# Antibody Fv substitutions against an Erysipelotrichaceae thioredoxin family protein

Target, a thioredoxin family protein from Erysipelotrichaceae: MKQIHTLEEVNQLKNSTKPVVFLWSANWCPDCLYLVPFLDQIEKDNPDFDFYKLDRDELLDEAIDQEILGIPSFTVFKNSKEIGRFVSKLRKTPQEIQEFLNSVKEA

Starting Fv: VH: EVQLVQSGAEVKKPGASVKVSCKASGYTSTVDVFHWVRQAPGQGLEWIGGILTVLDHTFYRRKFQGRVTMTADTSTSTVYMELSSLRSEDTAVYYCARIIFIEDGEAEYWGQGTLVTVSS VL: DVQVTQSPSSLSASVGDRVTITCRSSQSLDGDFGISYLSWYLHKPGKAPQLLIYEVSKRESGVPDRFSGSGSGTDFTLTISSLQPEDFATYYCQQLYEKDYTFGQGTKVEIK

Folding the sequences together gives this model.
Amino acid sequence: MKQIHTLEEVNQLKNSTKPVVFLWSANWCPDCLYLVPFLDQIEKDNPDFDFYKLDRDELLDEAIDQEILGIPSFTVFKNSKEIGRFVSKLRKTPQEIQEFLNSVKEA
Amino acid sequence: EVQLVQSGAEVKKPGASVKVSCKASGYTSTVDVFHWVRQAPGQGLEWIGGILTVLDHTFYRRKFQGRVTMTADTSTSTVYMELSSLRSEDTAVYYCARIIFIEDGEAEYWGQGTLVTVSS
Amino acid sequence: DVQVTQSPSSLSASVGDRVTITCRSSQSLDGDFGISYLSWYLHKPGKAPQLLIYEVSKRESGVPDRFSGSGSGTDFTLTISSLQPEDFATYYCQQLYEKDYTFGQGTKVEIK
């Protein structure tokens, strides 16, 4: 999963006509590290989305603006509009993430 | 079987440096987090810092910033902690710990400890 | 930095007793934006520390069910429902707040 580092990149990707999934994470976060082995497969199983990983500490102002009140968390954008969110302080399993992505795709 | 084997005890003089090794075996993981914790005589446990080996990312307790360096050799599954400018209060047993993430939780493994004695 | 204070510093108990150890953090662990975790460890002289409880209440694999953790905010509790001979040790809570790990000062559980 490709990591992005700048607010400029985030703003450009929000404008995508294809849905973009932002994974909000931190390298010291146990629940985030739990996901690392599964991320490539989640990305491969969902070709209708483009996936990008964001470091919550590096992009803190954007995390605040999107109200990322827990990690790991997911937000989905299309045409500069947020079309889904899976935001909590809870550990998220691959199955729960897949159910979330299915719900965004069907809406 | 997951095992962590640390290097042997060391005796150092004030102002020297020590480098303690921690070799992991028994489980291959793409994501390994190692922590270093020490216990001085008559004291409690003290966290020193950690390293995420796949990203070569380190995070140190502020007290040790500038004196500690943690490194990893992924080819030998070995992590190292080097503590410089040693003082008598650095005399302690130094432990490495490895965190492995599993589907329903996490597993944590500890090395046997390494006694570092700083004698004035 | 976050500080973590345990109570009591030591206690004497008999086999079969219910033991309760508390851990108080200087920073709320359920704040709106901060990311935090609380763990409990057992440590015996000459041995490595052993993780008992992680994420406040989750028992590590192989840890007996007489060990339980609870709490929220700034106050957390480790309970041993029926103390066994092997449970005489020093117990530590550990907080992760954001990227910072901090141990409490320890609670020594001694045979009465």
């Amino acid at each position: 999963m490709k990591q992005i580092h700048t607010l400029e990149e985030v703003n450009q990707l929000k404008n995508s006509t294809k849905p973009v999934v932002f994974l909000w994470s931190a390298n010291w976060c146990p629940d985030c590290l739990y996901l690392v082995p599964f991320l490539d497969q989640i990305e491969k199983d969902n070709p209708d989305f483009d996936f990008y990983k964001l470091d919550r500490d590096e992009l803190l102002d954007e995390a605040i603006d999107q109200e990322i009140l827990g990690i790991p968390s997911f937000t989905v954008f299309k045409n500069s509009k947020e079309i889904g969110r899976f935001v909590s302080k809870l550990r998220k399993t691959p199955q729960e993430i897949q159910e979330f992505l299915n719900s965004v795709k069907e809406a | 079987e997951v095992q962590l084997v640390q290097s042997g005890a060391e005796v150092k003089k004030p102002g020297a440096s020590v480098k303690v090794s921690c070799k992991a075996s028994g489980y291959t993981s793409t994501v390994d987090v190692f922590h270093w914790v020490r216990q001085a005589p008559g004291q409690g446990l003290e966290w020193i810092g950690g390293i995420l080996t796949v990203l070569d990312h380190t995070f140190y307790r502020r007290k040790f910033q500038g004196r500690v360096t943690m490194t990893a050799d992924t080819s030998t599954s070995t992590v190292y902690m080097e503590l410089s400018s040693l003082r008598s209060e650095d005399t302690a047993v130094y432990y490495c710990a490895r965190i492995i993430f599993i589907e329903d939780g996490e597993a944590e493994y500890w090395g046997q400890g390494t006694l570092v004695t700083v004698s004035s | 930095d976050v500080q973590v204070t345990q109570s009591p510093s030591s206690l004497s108990a008999s086999v079969g007793d219910r033991v309760t150890i508390t851990c108080r953090s200087s920073q709320s662990l359920d704040g709106d934006f901060g990311i935090s975790y609380l763990s409990w460890y057992l440590h015996k002289p000459g041995k490595a520390p052993q993780l008992l409880i992680y994420e406040v209440s989750k028992r590590e694999s192989g840890v007996p069910d007489r060990f339980s953790g609870s709490g929220s905010g700034t106050d957390f509790t480790l309970t041993i429902s029926s103390l066994q001979p092997e449970d005489f040790a020093t117990y530590y809570c550990q907080q992760l707040y954001e990227k910072d790990y901090t141990f409490g000062q320890g609670t020594k559980v001694e045979i009465k």

The site centred on target W28, P30, D31, L33 and Y34, flanked by target R56, the I68 to I71 loop, K89 and R91. Antibody residues are labelled heavy or light, and numbering is sequential along each chain. All structures and binding effects were computed, and experiments would be needed to confirm them.

## Heavy E103->Y

Heavy E103, in CDR-H3, made a backbone hydrogen bond to target Y34. With tyrosine in its place, predicted affinity was about the same. The bond persisted and the ring lay against target F38 and P94, but this extra surface brought no evident benefit, so glutamate stayed.

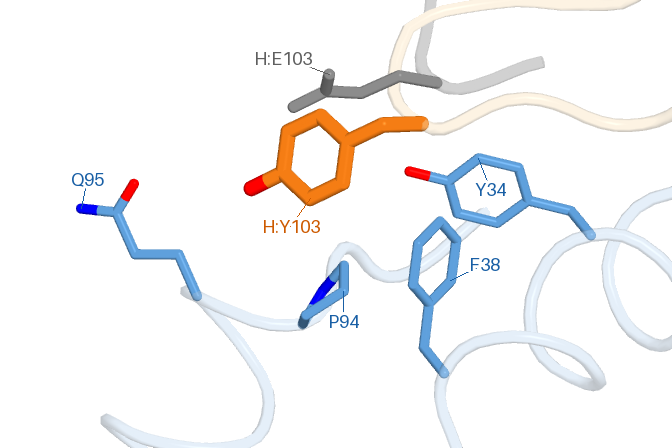
Heavy E103->Y, with the old side chain in gray, the new one in orange and target Y34, F38, P94 and Q95 in blue. Each close-up shows one of several predicted models, with close polar atoms joined by dashes; some don't hold up in repeat predictions, and the text doesn't count them.

## Light E98->G

In CDR-L3, light E98 rested against target W28 and formed a salt bridge with target R56, while sitting near the like charge of target D57. Removing its side chain left predicted affinity essentially unchanged, and the candidate was set aside. Glycine only grazed target W28, while CDR-H3 gained contacts and CDR-L1 lost some. Relief from charge repulsion may have offset the lost salt bridge.

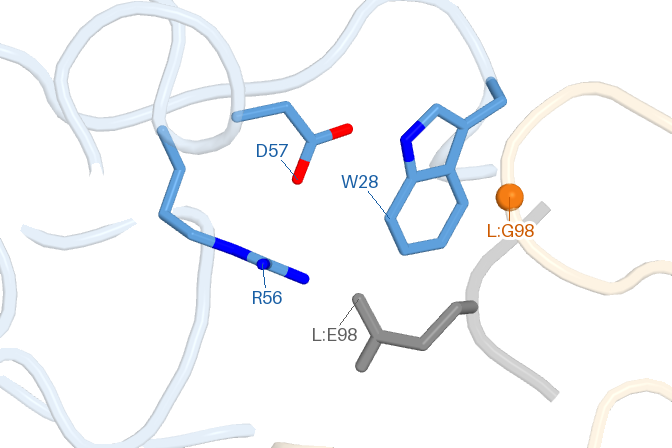
Light E98->G beside target W28, R56 and D57.

## Light Y37->I and light Y101->A

Light Y37, in CDR-L1, contacted target P30 and D31 and hydrogen-bonded to the latter; light Y101, in CDR-L3, only brushed target W28. Predicted affinity fell when both were replaced, and the tyrosines were kept. The candidate could not be placed reliably on the target. Losing the bond to target D31 was a plausible cause, although neither substitution was tested alone.

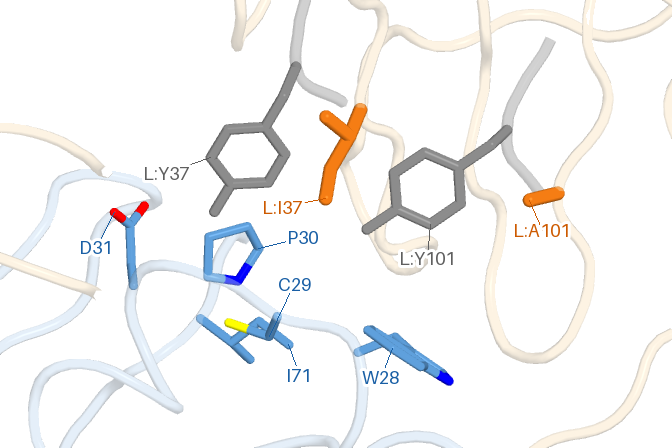
Light Y37->I and light Y101->A with target W28, C29, P30, D31 and I71.

## Light D32->L

Light D32, in CDR-L1, had only glancing contact with target L69 and K89. Leucine made little difference to predicted affinity and was not adopted. It merely skimmed target I64, probably burying too little surface for its hydrophobicity to help.

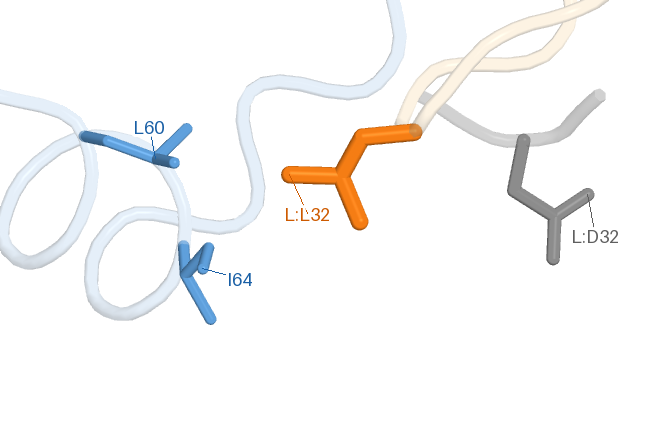
Light D32->L near target L60 and I64, with the old binder superimposed on the new pose.

## Light G34->F

Further along CDR-L1, light G34 lay just within reach of target R56 and K89. Predicted affinity held roughly steady with phenylalanine, so the starting Fv remained the best design so far. The new residue scarcely met target K89, suggesting that the ring found no pocket to fill.

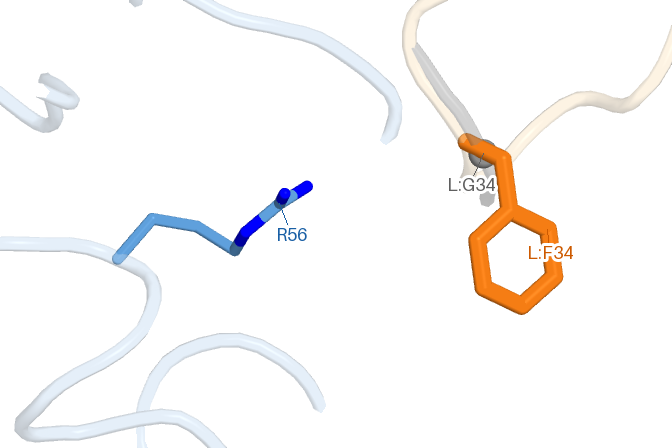
Light G34->F with target R56.

## Heavy E103->L and light F33->E

This candidate replaced heavy E103, with its backbone bond to target Y34, and light F33 of CDR-L1. The latter made a backbone hydrogen bond to target R56 and nestled among target R56, L60, A63, I64, I68 and L69. Predicted affinity fell, and neither substitution was carried forward. No dependable pose emerged. Putting a charge on a largely hydrophobic patch was a likely penalty, but the two effects could not be separated.

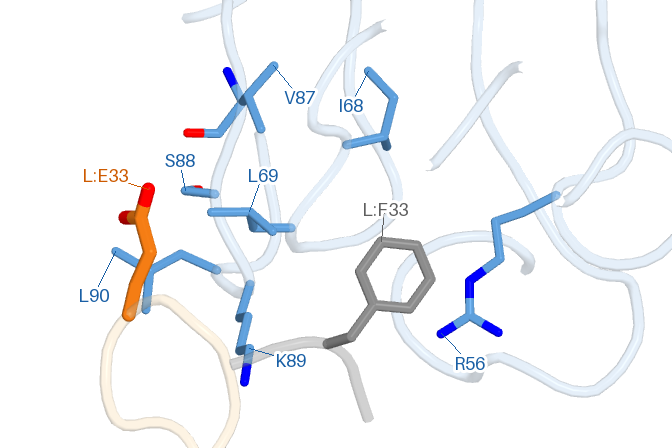
Light F33->E, overlaid on the earlier design's pose, with target R56, I68, L69 and V87 to L90.

## Heavy E106->S

Heavy E106, in CDR-H3, formed a salt bridge with target R91. Shortening it to serine caused predicted affinity to fall, so glutamate was retained. The bound arrangement became uncertain. A short, neutral side chain cannot reproduce that charge pair, which probably helped anchor the loop.

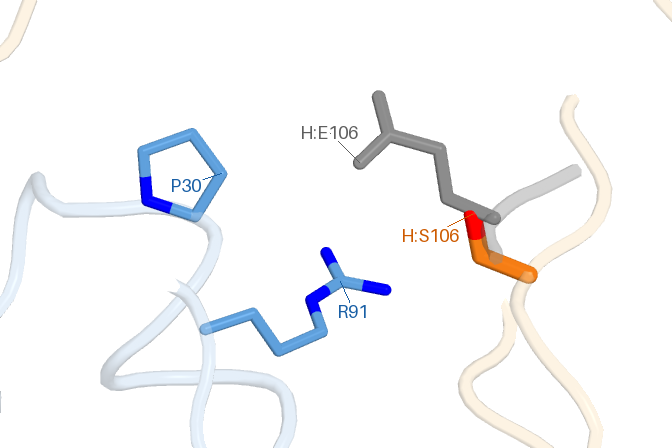
Heavy E106->S near target P30 and R91.

## Light E98->V

Light E98, which touched target W28 and paired with target R56 close to D57, was next changed to valine. Predicted affinity barely moved, and the substitution was dropped. Valine kept the contact with target W28, which light L96 now shared. Together with the glycine result, this suggested that the charge here offered little net benefit.

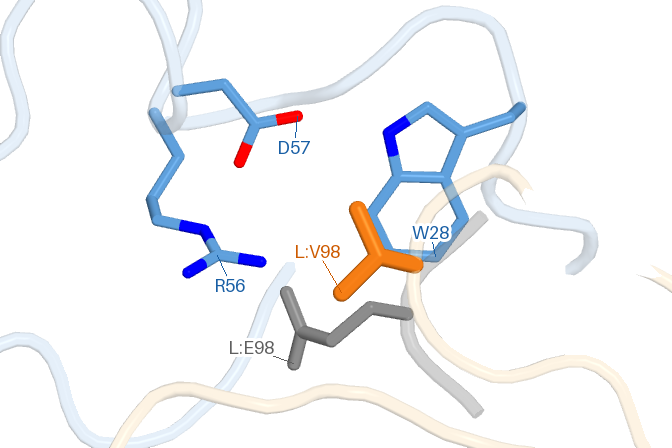
Light E98->V with target W28, R56 and D57.

## Heavy L52->V

In CDR-H2, heavy L52 lay against target N27 and L33. Predicted affinity rose with the smaller valine, and this candidate became the best design so far. Valine retained only the target L33 contact, but heavy L55 now reached target N27 and heavy F59 met target W28. Trimming the side chain may have let its neighbours settle closer.

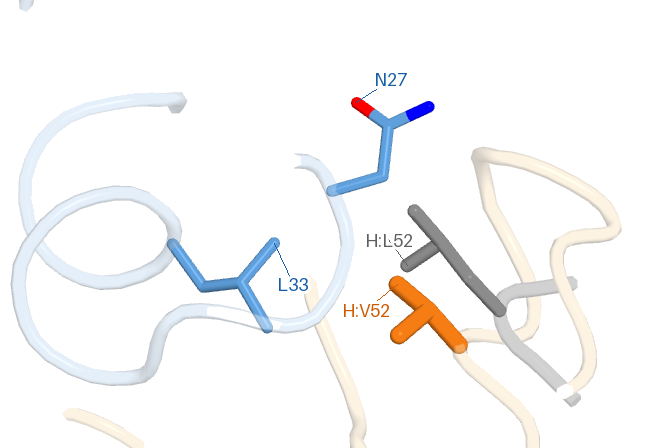
Heavy L52->V beside target N27 and L33.

## Heavy V54->I and light I35->N

Heavy V54, in CDR-H2, had no consistent contact with the target, whereas light I35, in CDR-L1, sat against target W28, G70 and I71. The paired substitutions produced a rise in predicted affinity, and both joined heavy V52 in the best design so far.

Heavy I54 still lacked a lasting contact. Light N35 stayed against target I71 and hydrogen-bonded to the backbone of target I71 and K89, while light G34 gained a backbone-to-backbone bond with target L69. A backbone hydrogen bond from light D32 to target K89 disappeared, as did the salt bridge between light E55 and target R91. An amide can both donate and accept hydrogen bonds, so asparagine plausibly suited this exposed backbone, though no candidate isolated its contribution.

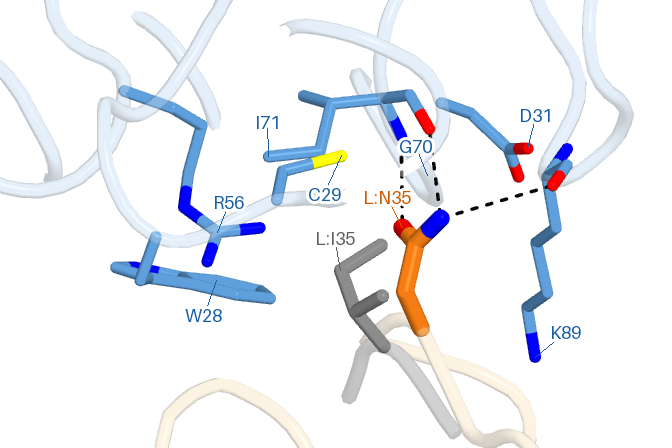
Light I35->N among target W28, C29, D31, R56, G70, I71 and K89.

## Heavy F59->R

Heavy F59, in CDR-H2, now rested on target W28. On substitution with arginine, predicted affinity fell sharply, and phenylalanine stayed. Arginine still touched the tryptophan, but the pose shifted. Despite new contacts from heavy V52 and CDR-H3, heavy L55 left target N27, light F33 left target R56, and light G31 lost its backbone bond to target K89. The flexible, charged side chain may have positioned the Fv less well than the ring.

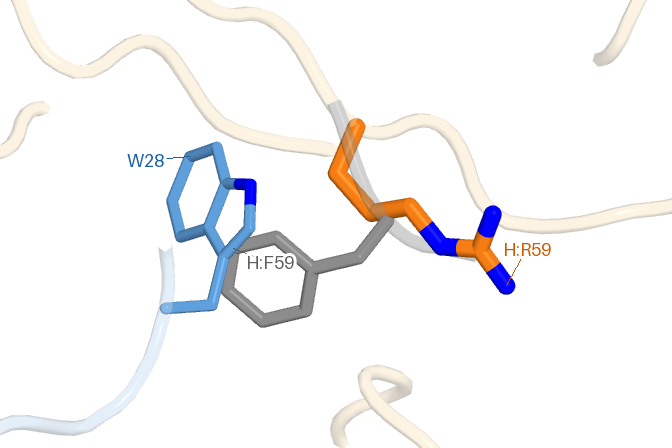
Heavy F59->R with target W28.

## Light K99->V

Light K99, in CDR-L3, also lay against target W28. Valine brought a large fall in predicted affinity and was rejected. Modelling gave no trustworthy pose. Lysine can lay its long chain and positive charge along an aromatic ring, and the short, branched valine probably could not replace that interaction.

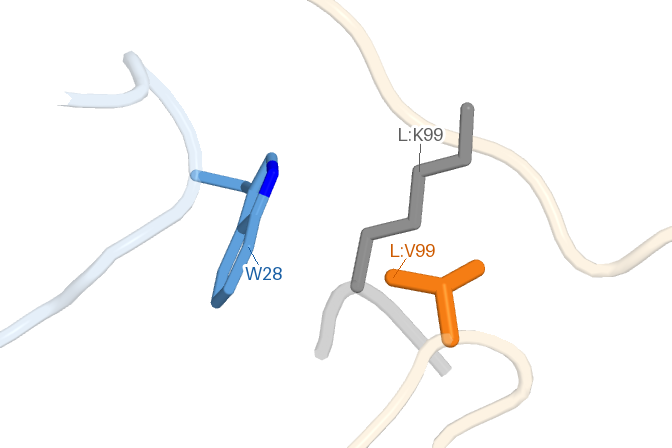
Light K99->V, superimposed on the earlier design's pose, beside target W28.

## Heavy H57->F

Heavy H57, in CDR-H2, contacted target N27. With phenylalanine there, predicted affinity rose, making this the best design so far. The new ring kept that contact and also reached target W28. A larger, less polar aromatic side chain likely covered the tryptophan more effectively.

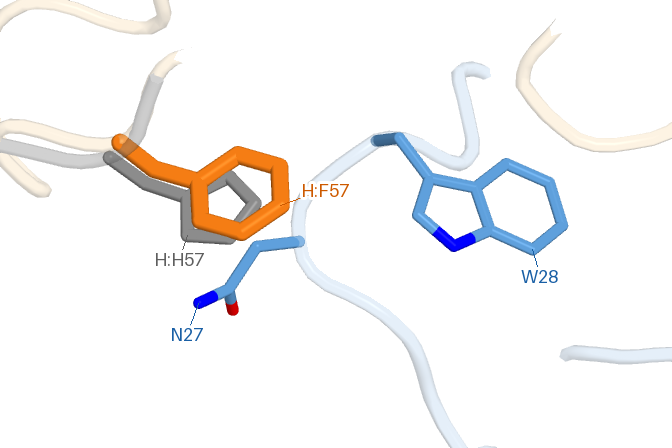
Heavy H57->F with target N27 and W28.

## Light D32->E

Light D32, still at the fringe of target L69 and K89, was lengthened to glutamate. No appreciable change in predicted affinity followed, and aspartate remained. Glutamate did settle against target L69, but this result and the earlier leucine both pointed to a tolerant, peripheral position.

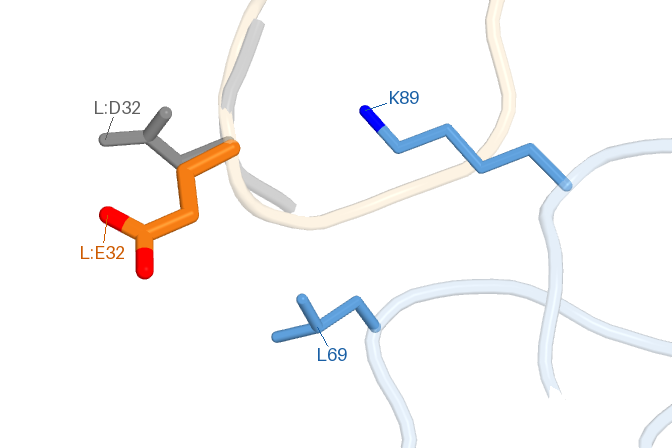
Light D32->E near target L69 and K89.

## Light K99->I

This candidate put isoleucine in place of light K99, next to target W28. Predicted affinity fell steeply, so lysine was kept. Isoleucine still contacted the tryptophan, yet heavy F59 lost its hold on it, heavy V31 left target L33, and heavy E103 lost its backbone bond to target Y34. Light Y37 gained contact with target P30, while light E55 approached the like charge of target D31. As with valine, hydrophobicity apparently could not stand in for lysine's reach, unbranched shape or charge.

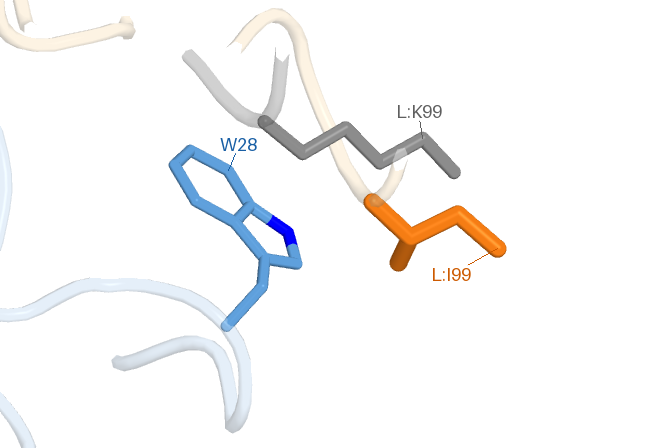
Light K99->I beside target W28.

## The final design and the target's preferences

The best design overall carried heavy L52->V, heavy V54->I, heavy H57->F and light I35->N. Its predicted affinity was far above that of the starting Fv, and its interface was modelled with confidence.

Final Fv: VH: EVQLVQSGAEVKKPGASVKVSCKASGYTSTVDVFHWVRQAPGQGLEWIGGIVTILDFTFYRRKFQGRVTMTADTSTSTVYMELSSLRSEDTAVYYCARIIFIEDGEAEYWGQGTLVTVSS VL: DVQVTQSPSSLSASVGDRVTITCRSSQSLDGDFGNSYLSWYLHKPGKAPQLLIYEVSKRESGVPDRFSGSGSGTDFTLTISSLQPEDFATYYCQQLYEKDYTFGQGTKVEIK

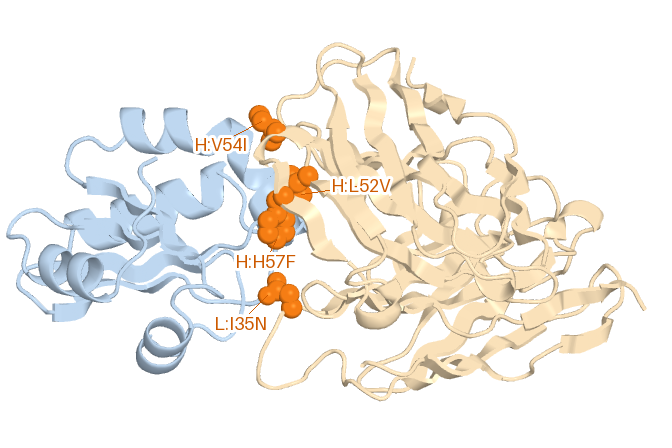
The whole final complex, with the target in pale blue, the binder in pale orange and the side chains that differ from the start as orange spheres.

The predictions favored surrounding target W28 with aromatic rings at heavy 57 and 59 and lysine at light 99. Beside target L33, they preferred a compact hydrophobic residue at heavy 52, while heavy V31 and F101, neither of them varied, covered the same helix. Polar partners suited the rest of the site: an acid at heavy 106 for target R91 and, on the evidence of paired substitutions only, tyrosine at light 37 for target D31 and asparagine at light 35 for the backbone of target I71 and K89.

The predictions argued against branched hydrophobic residues at light 99, arginine at heavy 59, removing the acid at heavy 106 and, less certainly, an acid in place of the ring at light 33. Single substitutions at heavy 103 and light 32, 34 and 98 left predicted affinity about level, even when they added contacts.